Nanobody design against a bacterial DUF3237 domain-containing protein

The target was a bacterial DUF3237 domain-containing protein: MSESTRIRVTLRWVQILDNKEPFFKERGEFFFRARVRGDGAPQETRIPEEGTFEISDHPAWNKVTFDRVIFEGPVKDTLEIQIEGEEVDRTSANDALELYKRTFTGDPSAWLGEHSPHDEDEDPENLKDWRVCYRIERA

The starting nanobody, numbered sequentially along its chain, was: QVQLQESGGGLVEAGGSLRLSCLGSGLTFSSIPYGWFRQAPGKEREFVASIYKNPDVTNYADSVKGRFTISRDNAKNTVYLQMSSLKPEDTAVYYCAGLNRRNEVVWGQGTQVTVSS

The predicted pose of the binder on its target:
Amino acid sequence: MSESTRIRVTLRWVQILDNKEPFFKERGEFFFRARVRGDGAPQETRIPEEGTFEISDHPAWNKVTFDRVIFEGPVKDTLEIQIEGEEVDRTSANDALELYKRTFTGDPSAWLGEHSPHDEDEDPENLKDWRVCYRIERA
Amino acid sequence: QVQLQESGGGLVEAGGSLRLSCLGSGLTFSSIPYGWFRQAPGKEREFVASIYKNPDVTNYADSVKGRFTISRDNAKNTVYLQMSSLKPEDTAVYYCAGLNRRNEVVWGQGTQVTVSS
């Protein structure tokens, strides 16, 4: 029987590569959802809690830091992370960014650290319209 | 049009602190994102920090994380860069920048920061 370990997952930053807007409209309004499951029910987080963040896809401004805890709790041998982003269009349906999904298995000590685009070997699917970075650490 | 004027640069010893200010003129100051960039002699201008209309939406270059803090005061039309634990490598001309409604960068004139060892 696996022993449980308490961990914390923090969403560090996101980077918007495509703001989902026509050329004439420079900044999109975004919100994000994380769903993280360790040992038990999934924990869900909306960022921001209400409304949206206005974010540009201009290369010098397209990376934004949240440092928001999206999970804190026990894990055994599995951790599931899903992170979604949506651009809100007030006159039409929302546009979704590509889903980030990753499942960690085995020993939690092997999952610790920062997970970002520089660790592309750990993210088998390249996202075309955005990037996410999160950190897993013992709580 | 938004115009930007930096102030607060100067000479400071390594390990010291300095606060840069960027005063914006124009009634649309509070609606656009801002950033700080820097350029050392012989190098390309590099990103330092950014802040959006929502001041909780920020980003930092890795080289300054934990040492520099960007903030804004919309009532005073001012963006700040609080610099701490300064290193000689931080020596540069620091530029305030704003991103206008057309995603065009508006630059300030720059303020010199010199960190002596």

All structures and shifts in binding described here were predicted by computation, and none was measured.

Step 1 changed binder Gly35 to Asp in CDR1 and Lys53 to His in CDR2, producing far weaker predicted binding. Gly35 had grazed target Trp61 and Lys53 had grazed target Glu54, but the variant could not be placed reliably. A charged side chain may have fitted poorly beside the tryptophan, although the two changes were not separated. The starting design remained the running best.

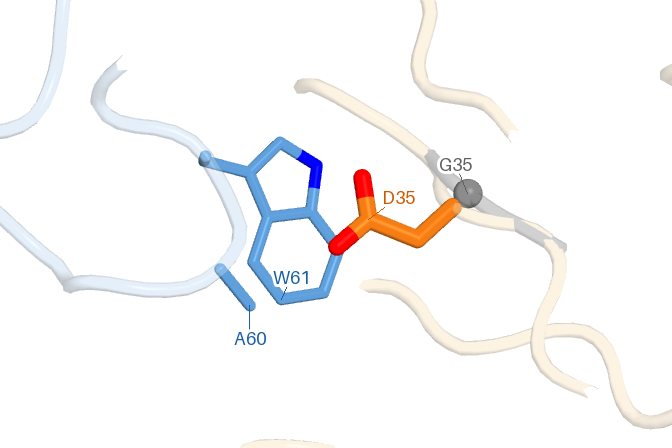
Binder Gly35 to Asp, laid onto the earlier pose, with the old residue gray, the new one orange and target Ala60 and Trp61 blue. These views use one predicted model apiece and draw its polar contacts as dashes; the description keeps to bonds found in a majority of the models.

Step 2, binder Ile32 to Trp in CDR1 with Val57 to Leu in CDR2, was predicted to enhance affinity. Ile32 had brushed target Arg27, whereas Trp32 made no lasting contact. Val57 had rested against target Phe53 and Val64, and Leu57 met target Phe53 and Phe66. Leucine's longer reach plausibly suited this hydrophobic patch, though the tryptophan could have helped indirectly. Both changes entered the running best.

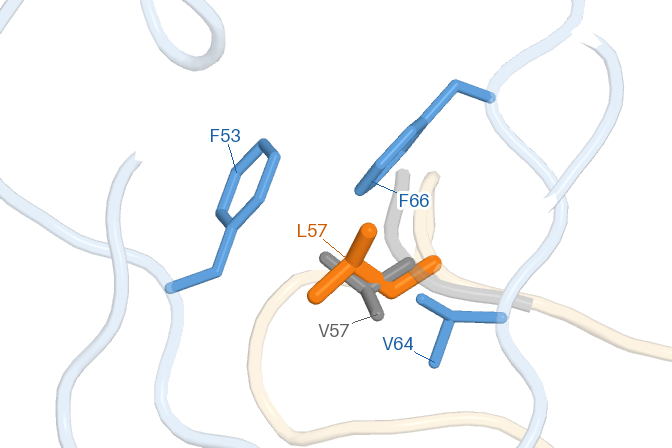
Binder Val57 to Leu, with target Phe53, Val64 and Phe66.

In step 3, changing binder Gly35 to Glu was predicted to weaken binding greatly. The glycine had lain at the edge of target Trp61, and with glutamate no dependable complex emerged. This change came alone, suggesting that the site could not accommodate the added bulk, the charge or both. Gly35 was kept.

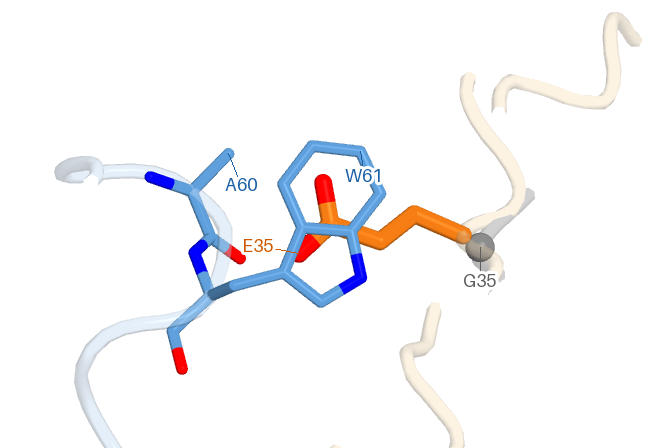
Binder Gly35 to Glu, laid onto the earlier pose, with target Ala60 and Trp61.

Step 4 changed binder Leu57 to Ile, which produced weaker predicted binding. Isoleucine still touched target Phe53 but met Val64 in place of Phe66, as valine had. Elsewhere, binder Ser31 gained a backbone hydrogen bond to target Arg27. Isoleucine and valine both branch next to the backbone, so leucine's more distant branch may have fitted the patch better. The running best kept Leu57.

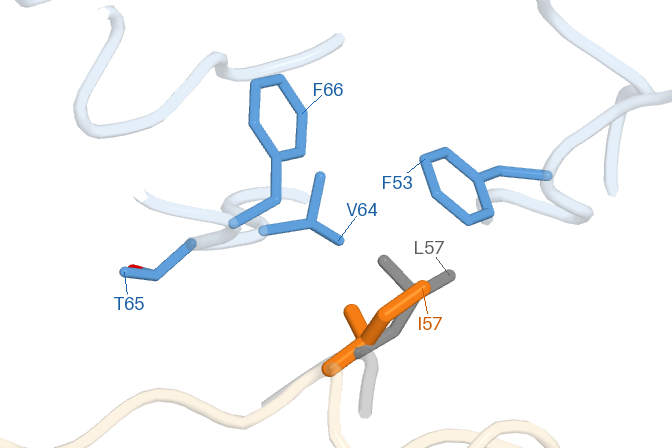
Binder Leu57 to Ile, with target Phe53, Val64, Thr65 and Phe66.

Step 5, binder Leu99 to Phe with Arg102 to Phe in CDR3, was predicted to lower affinity sharply. Leu99 had lain against target His58 and Trp61, with a backbone hydrogen bond to target Arg27, while Arg102 had no regular partner. The variant's position on the target was uncertain. A rigid ring at 99 may have crowded the site, but the loss of the arginine could also have mattered. Neither change was kept.

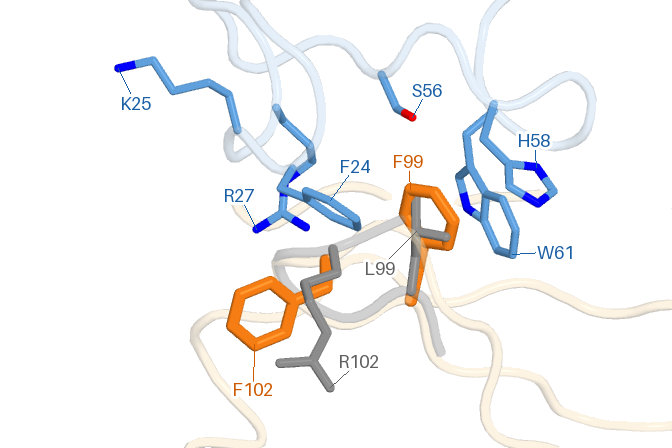
Binder Leu99 to Phe and Arg102 to Phe, with target residues including Phe24, Arg27, His58 and Trp61.

In step 6, changing binder Tyr52 to Phe in CDR2 was predicted to strengthen binding. Tyrosine had contacted target Glu54, Ile55, Trp61 and Val64 and hydrogen-bonded to the target backbone at Ser56 and Trp61. Phenylalanine, lacking the hydroxyl, kept only the packing against Trp61 and Val64. Binder Ser50 gained a hydrogen bond to the backbone of target Ala60 and contact with target Trp61, and binder Ser31 gained a backbone bond to target Arg27. Meanwhile binder Thr58 and Asn59 lost their bonds to target Thr65, and binder Ala97 left target Trp61. This mixed exchange did not clearly explain the gain, though a ring without a hydroxyl may have been easier to bury. Phe52 joined the running best.

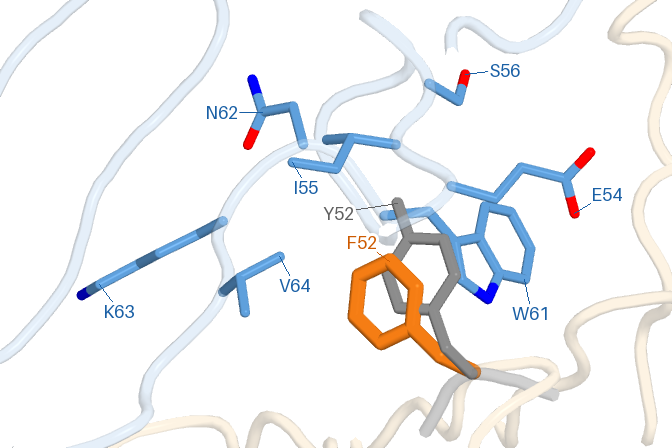
Binder Tyr52 to Phe, with target residues including Glu54, Ser56, Trp61 and Val64.

Step 7 changed binder Phe52 to Met and, in CDR3, Asn103 to Phe, producing far weaker modelled binding. Phe52 had sat against target Trp61 and Val64, and Asn103 had hydrogen-bonded to target Ser56 and Asp57. No trustworthy arrangement was found afterwards. Methionine lacks a flat ring and a phenylalanine side chain cannot make those bonds, so either change could have been responsible. Both were dropped.

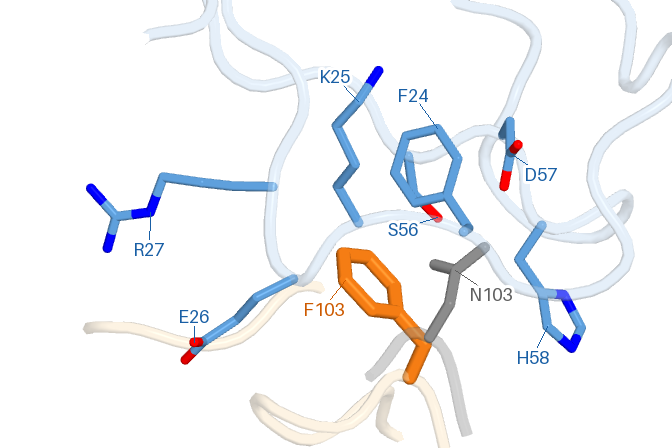
Binder Asn103 to Phe, with target residues including Glu26, Arg27, Ser56 and Asp57.

Step 8, binder Phe52 to Ile with Arg101 to Leu in CDR3, was computed to lower affinity. Ile52 reached target Trp61 but not Val64. Leu101 gave up the arginine's salt bridge to target Glu26 and only skimmed target Arg27. Among other shifts, binder Phe47 lost contact with target Ala60, while binder Asn59 regained its bond to target Thr65. Reduced packing and the missing charge pair were both plausible causes. The running best was unchanged.

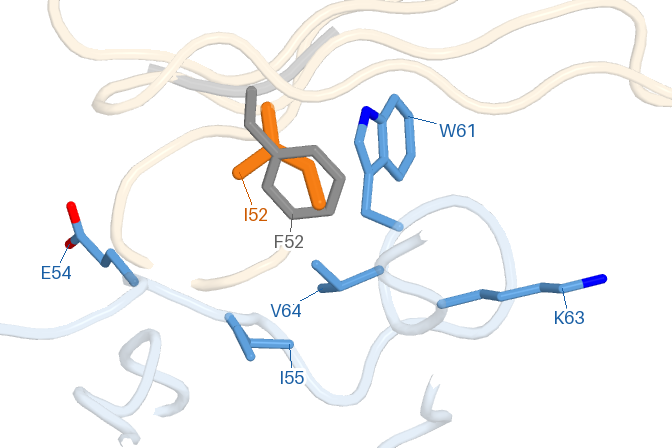
Binder Phe52 to Ile, with target Glu54, Ile55, Trp61, Lys63 and Val64.

In step 9, changing binder Phe52 to Gly and Arg101 to Ser made the predicted binding much weaker. Glycine kept none of the ring's contacts with target Trp61 and Val64, and serine replaced the salt bridge with faint contact at target Glu26 and Arg27. The larger fall than in step 8 was consistent with a need for hydrophobic bulk at 52, although the residue at 101 differed too. Neither change was carried forward.

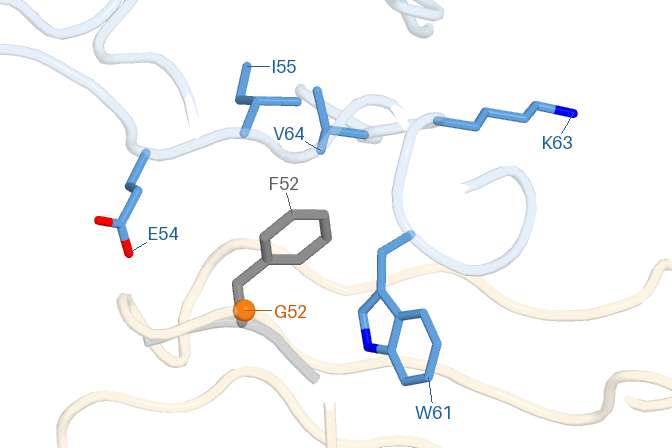
Binder Phe52 to Gly, with target Glu54, Ile55, Trp61, Lys63 and Val64.

Step 10 changed binder Leu99 to Val, which produced weaker predicted binding. Valine preserved the backbone hydrogen bond to target Arg27 and the contact with target Trp61, but no longer leaned on Arg27 itself. The shorter side chain was probably unable to span both residues. Leu99 stayed.

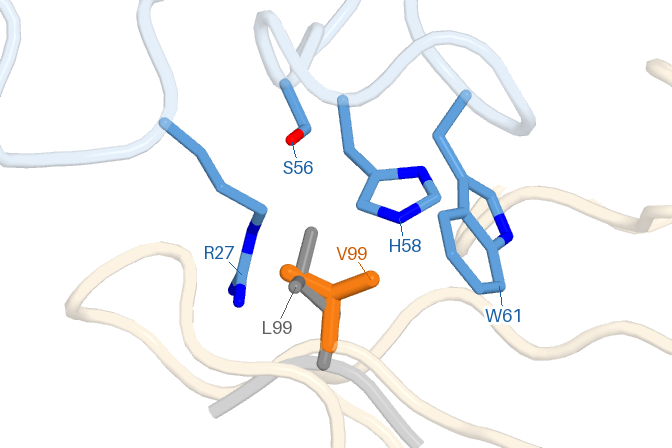
Binder Leu99 to Val, with target Arg27, Ser56, His58 and Trp61.

Step 11, binder Pro33 to Gln in CDR1, was predicted to leave affinity about the same. Glutamine lay against target Arg27 and Trp61 as proline had, suggesting that the proline ring was not essential. Binder Lys53 gained a salt bridge to target Glu54 but approached the like charge of target Arg27, and binder Phe37 and Val105 lost contact with target Trp61 and His58, respectively. These shifts may have cancelled out. The running best kept Pro33.

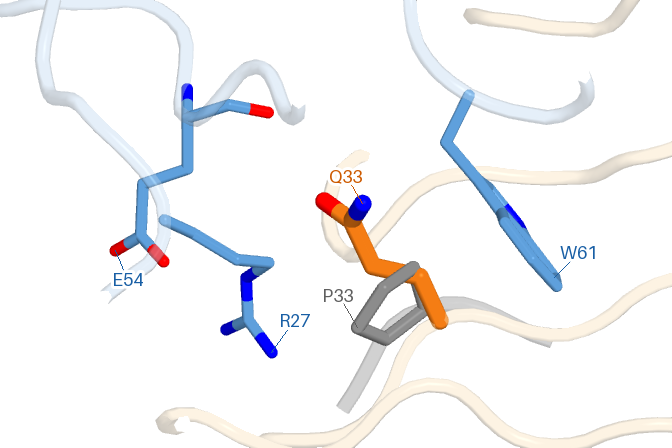
Binder Pro33 to Gln, with target Arg27, Glu54 and Trp61.

In step 12, changing binder Gly35 to Trp was computed to weaken binding severely. Glycine had only just reached target Trp61, and the variant had no convincing placement. Since an uncharged residue fared as poorly as the acidic ones, lack of room or a backbone need for glycine seemed a better explanation than charge alone. The change was discarded.

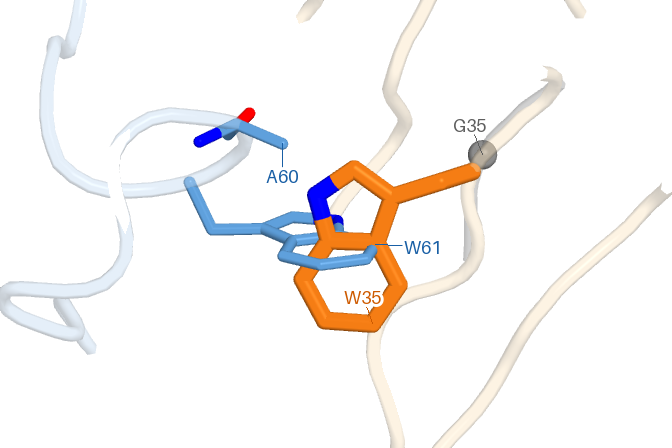
Binder Gly35 to Trp, laid onto the earlier pose, with target Ala60 and Trp61.

Step 13, binder Tyr34 to Gly in CDR1, was predicted to roughly preserve affinity. The position bonded to target Trp61 through its backbone both before and after, which probably explained why losing the ring mattered so little. Binder Ser31 lost its backbone bond to target Arg27. With no clear gain, Tyr34 stayed in the running best.

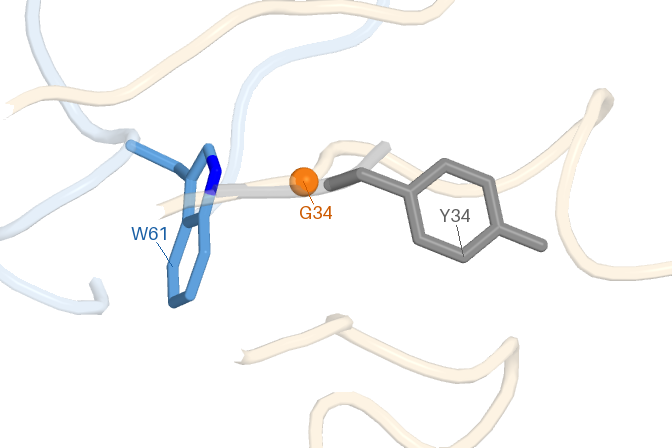
Binder Tyr34 to Gly, with target Trp61.

Step 14 changed binder Tyr34 to Arg and, in CDR2, Asn59 to Val, and was predicted to lower affinity greatly. Tyr34 had made its backbone bond to target Trp61, while Asn59 had touched target Lys63 and hydrogen-bonded to its backbone. The new complex was too uncertain to read. Valine's side chain cannot form that bond, and arginine added a charge at 34, so either could have done harm. Both were set aside.

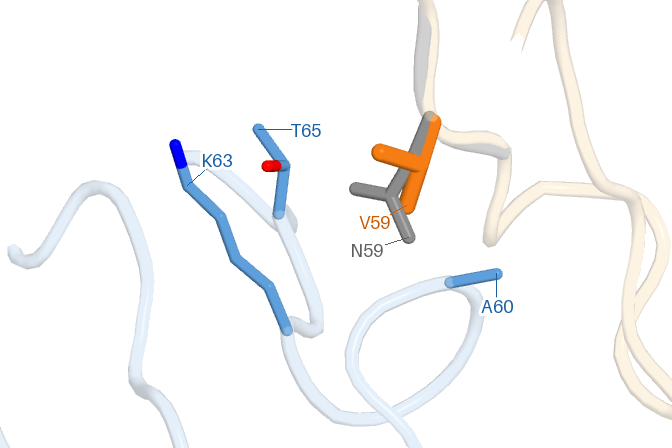
Binder Asn59 to Val, laid onto the earlier pose, with target Ala60, Lys63 and Thr65.

In step 15, changing binder Leu99 to Thr and Arg101 to Ile made the modelled binding much weaker. Leu99 had bridged target Arg27 and Trp61, and Arg101 had paired with target Glu26. The variant settled into no reliable position. A shorter, more polar residue at 99 and the lost charge at 101 may both have contributed. The running best stood.

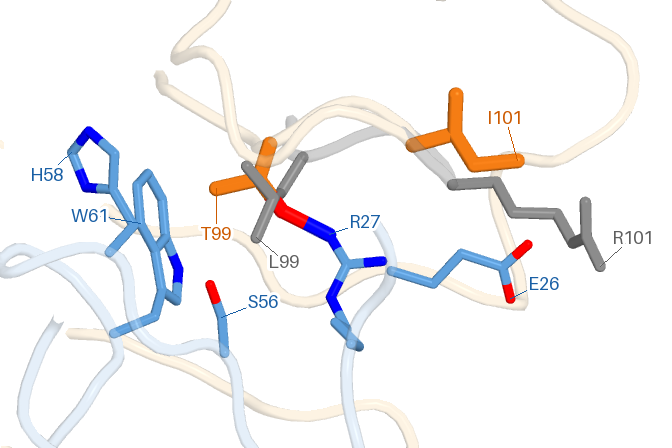
Binder Leu99 to Thr and Arg101 to Ile, with target Glu26, Arg27, Ser56, His58 and Trp61.

Step 16 changed binder Ser31 to Asp in CDR1 and Asn100 to Thr in CDR3, producing tighter predicted binding. Both positions kept their backbone hydrogen bonds to target Arg27. Binder Arg101 added a backbone-to-backbone bond with that residue, binder Lys53 formed a salt bridge with target Glu54, and binder Asn103 bonded to the backbone of target Lys25. Aspartate may have complemented the target arginine's charge, and threonine may have steadied CDR3, but neither was tested alone. Both were carried forward.

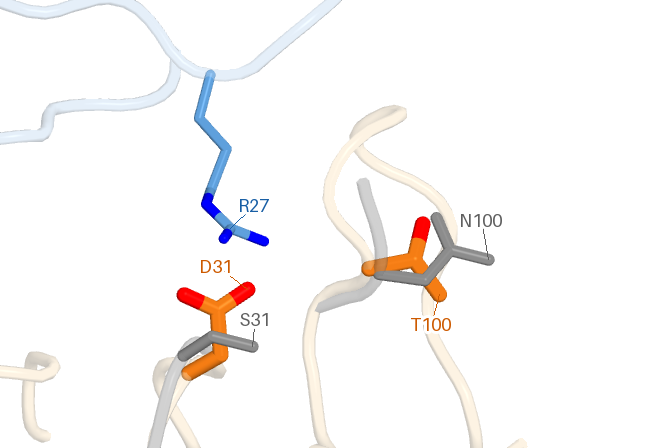
Binder Ser31 to Asp and Asn100 to Thr, with target Arg27.

The best design overall combined Ser31 to Asp, Ile32 to Trp, Tyr52 to Phe, Val57 to Leu and Asn100 to Thr. It had a confidently modelled interface and was predicted to bind far better than the start. Its sequence was: QVQLQESGGGLVEAGGSLRLSCLGSGLTFSDWPYGWFRQAPGKEREFVASIFKNPDLTNYADSVKGRFTISRDNAKNTVYLQMSSLKPEDTAVYYCAGLTRRNEVVWGQGTQVTVSS

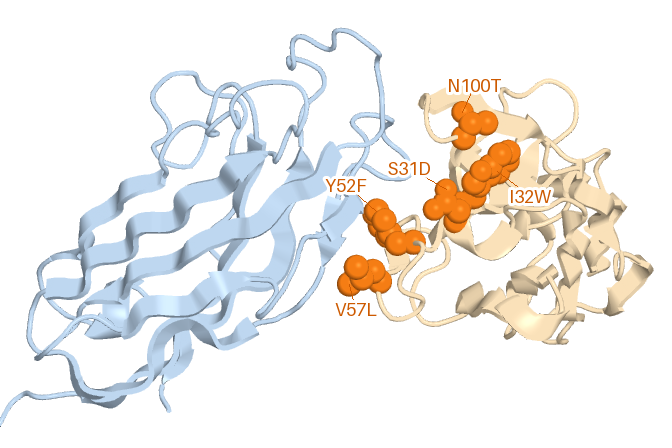
The final complex, with the target pale blue, the binder pale orange and the side chains that differ from the start as orange spheres.

The predictions favored a binder that surrounded target Trp61 with mostly nonpolar side chains, supplied by Pro33, Phe37, Phe52 and Leu99, and that held target Arg27 through backbone hydrogen bonds from positions 31, 99, 100 and 101. Of the binder residues tried, they preferred phenylalanine at 52, leucine at 57 against target Phe53, and leucine at 99. Asp31 and Thr100 were favored as a pair, while Trp32 had no demonstrated role of its own. Keeping hydrogen-bonding side chains at binder 59 and 103 and arginine at 101 also looked preferable, though that evidence came only from paired changes. Glutamine at 33 and glycine at 34 were tolerated. The predictions argued against replacing binder Gly35, removing the ring at 52, or putting side chains that branch next to the backbone at 57 or 99.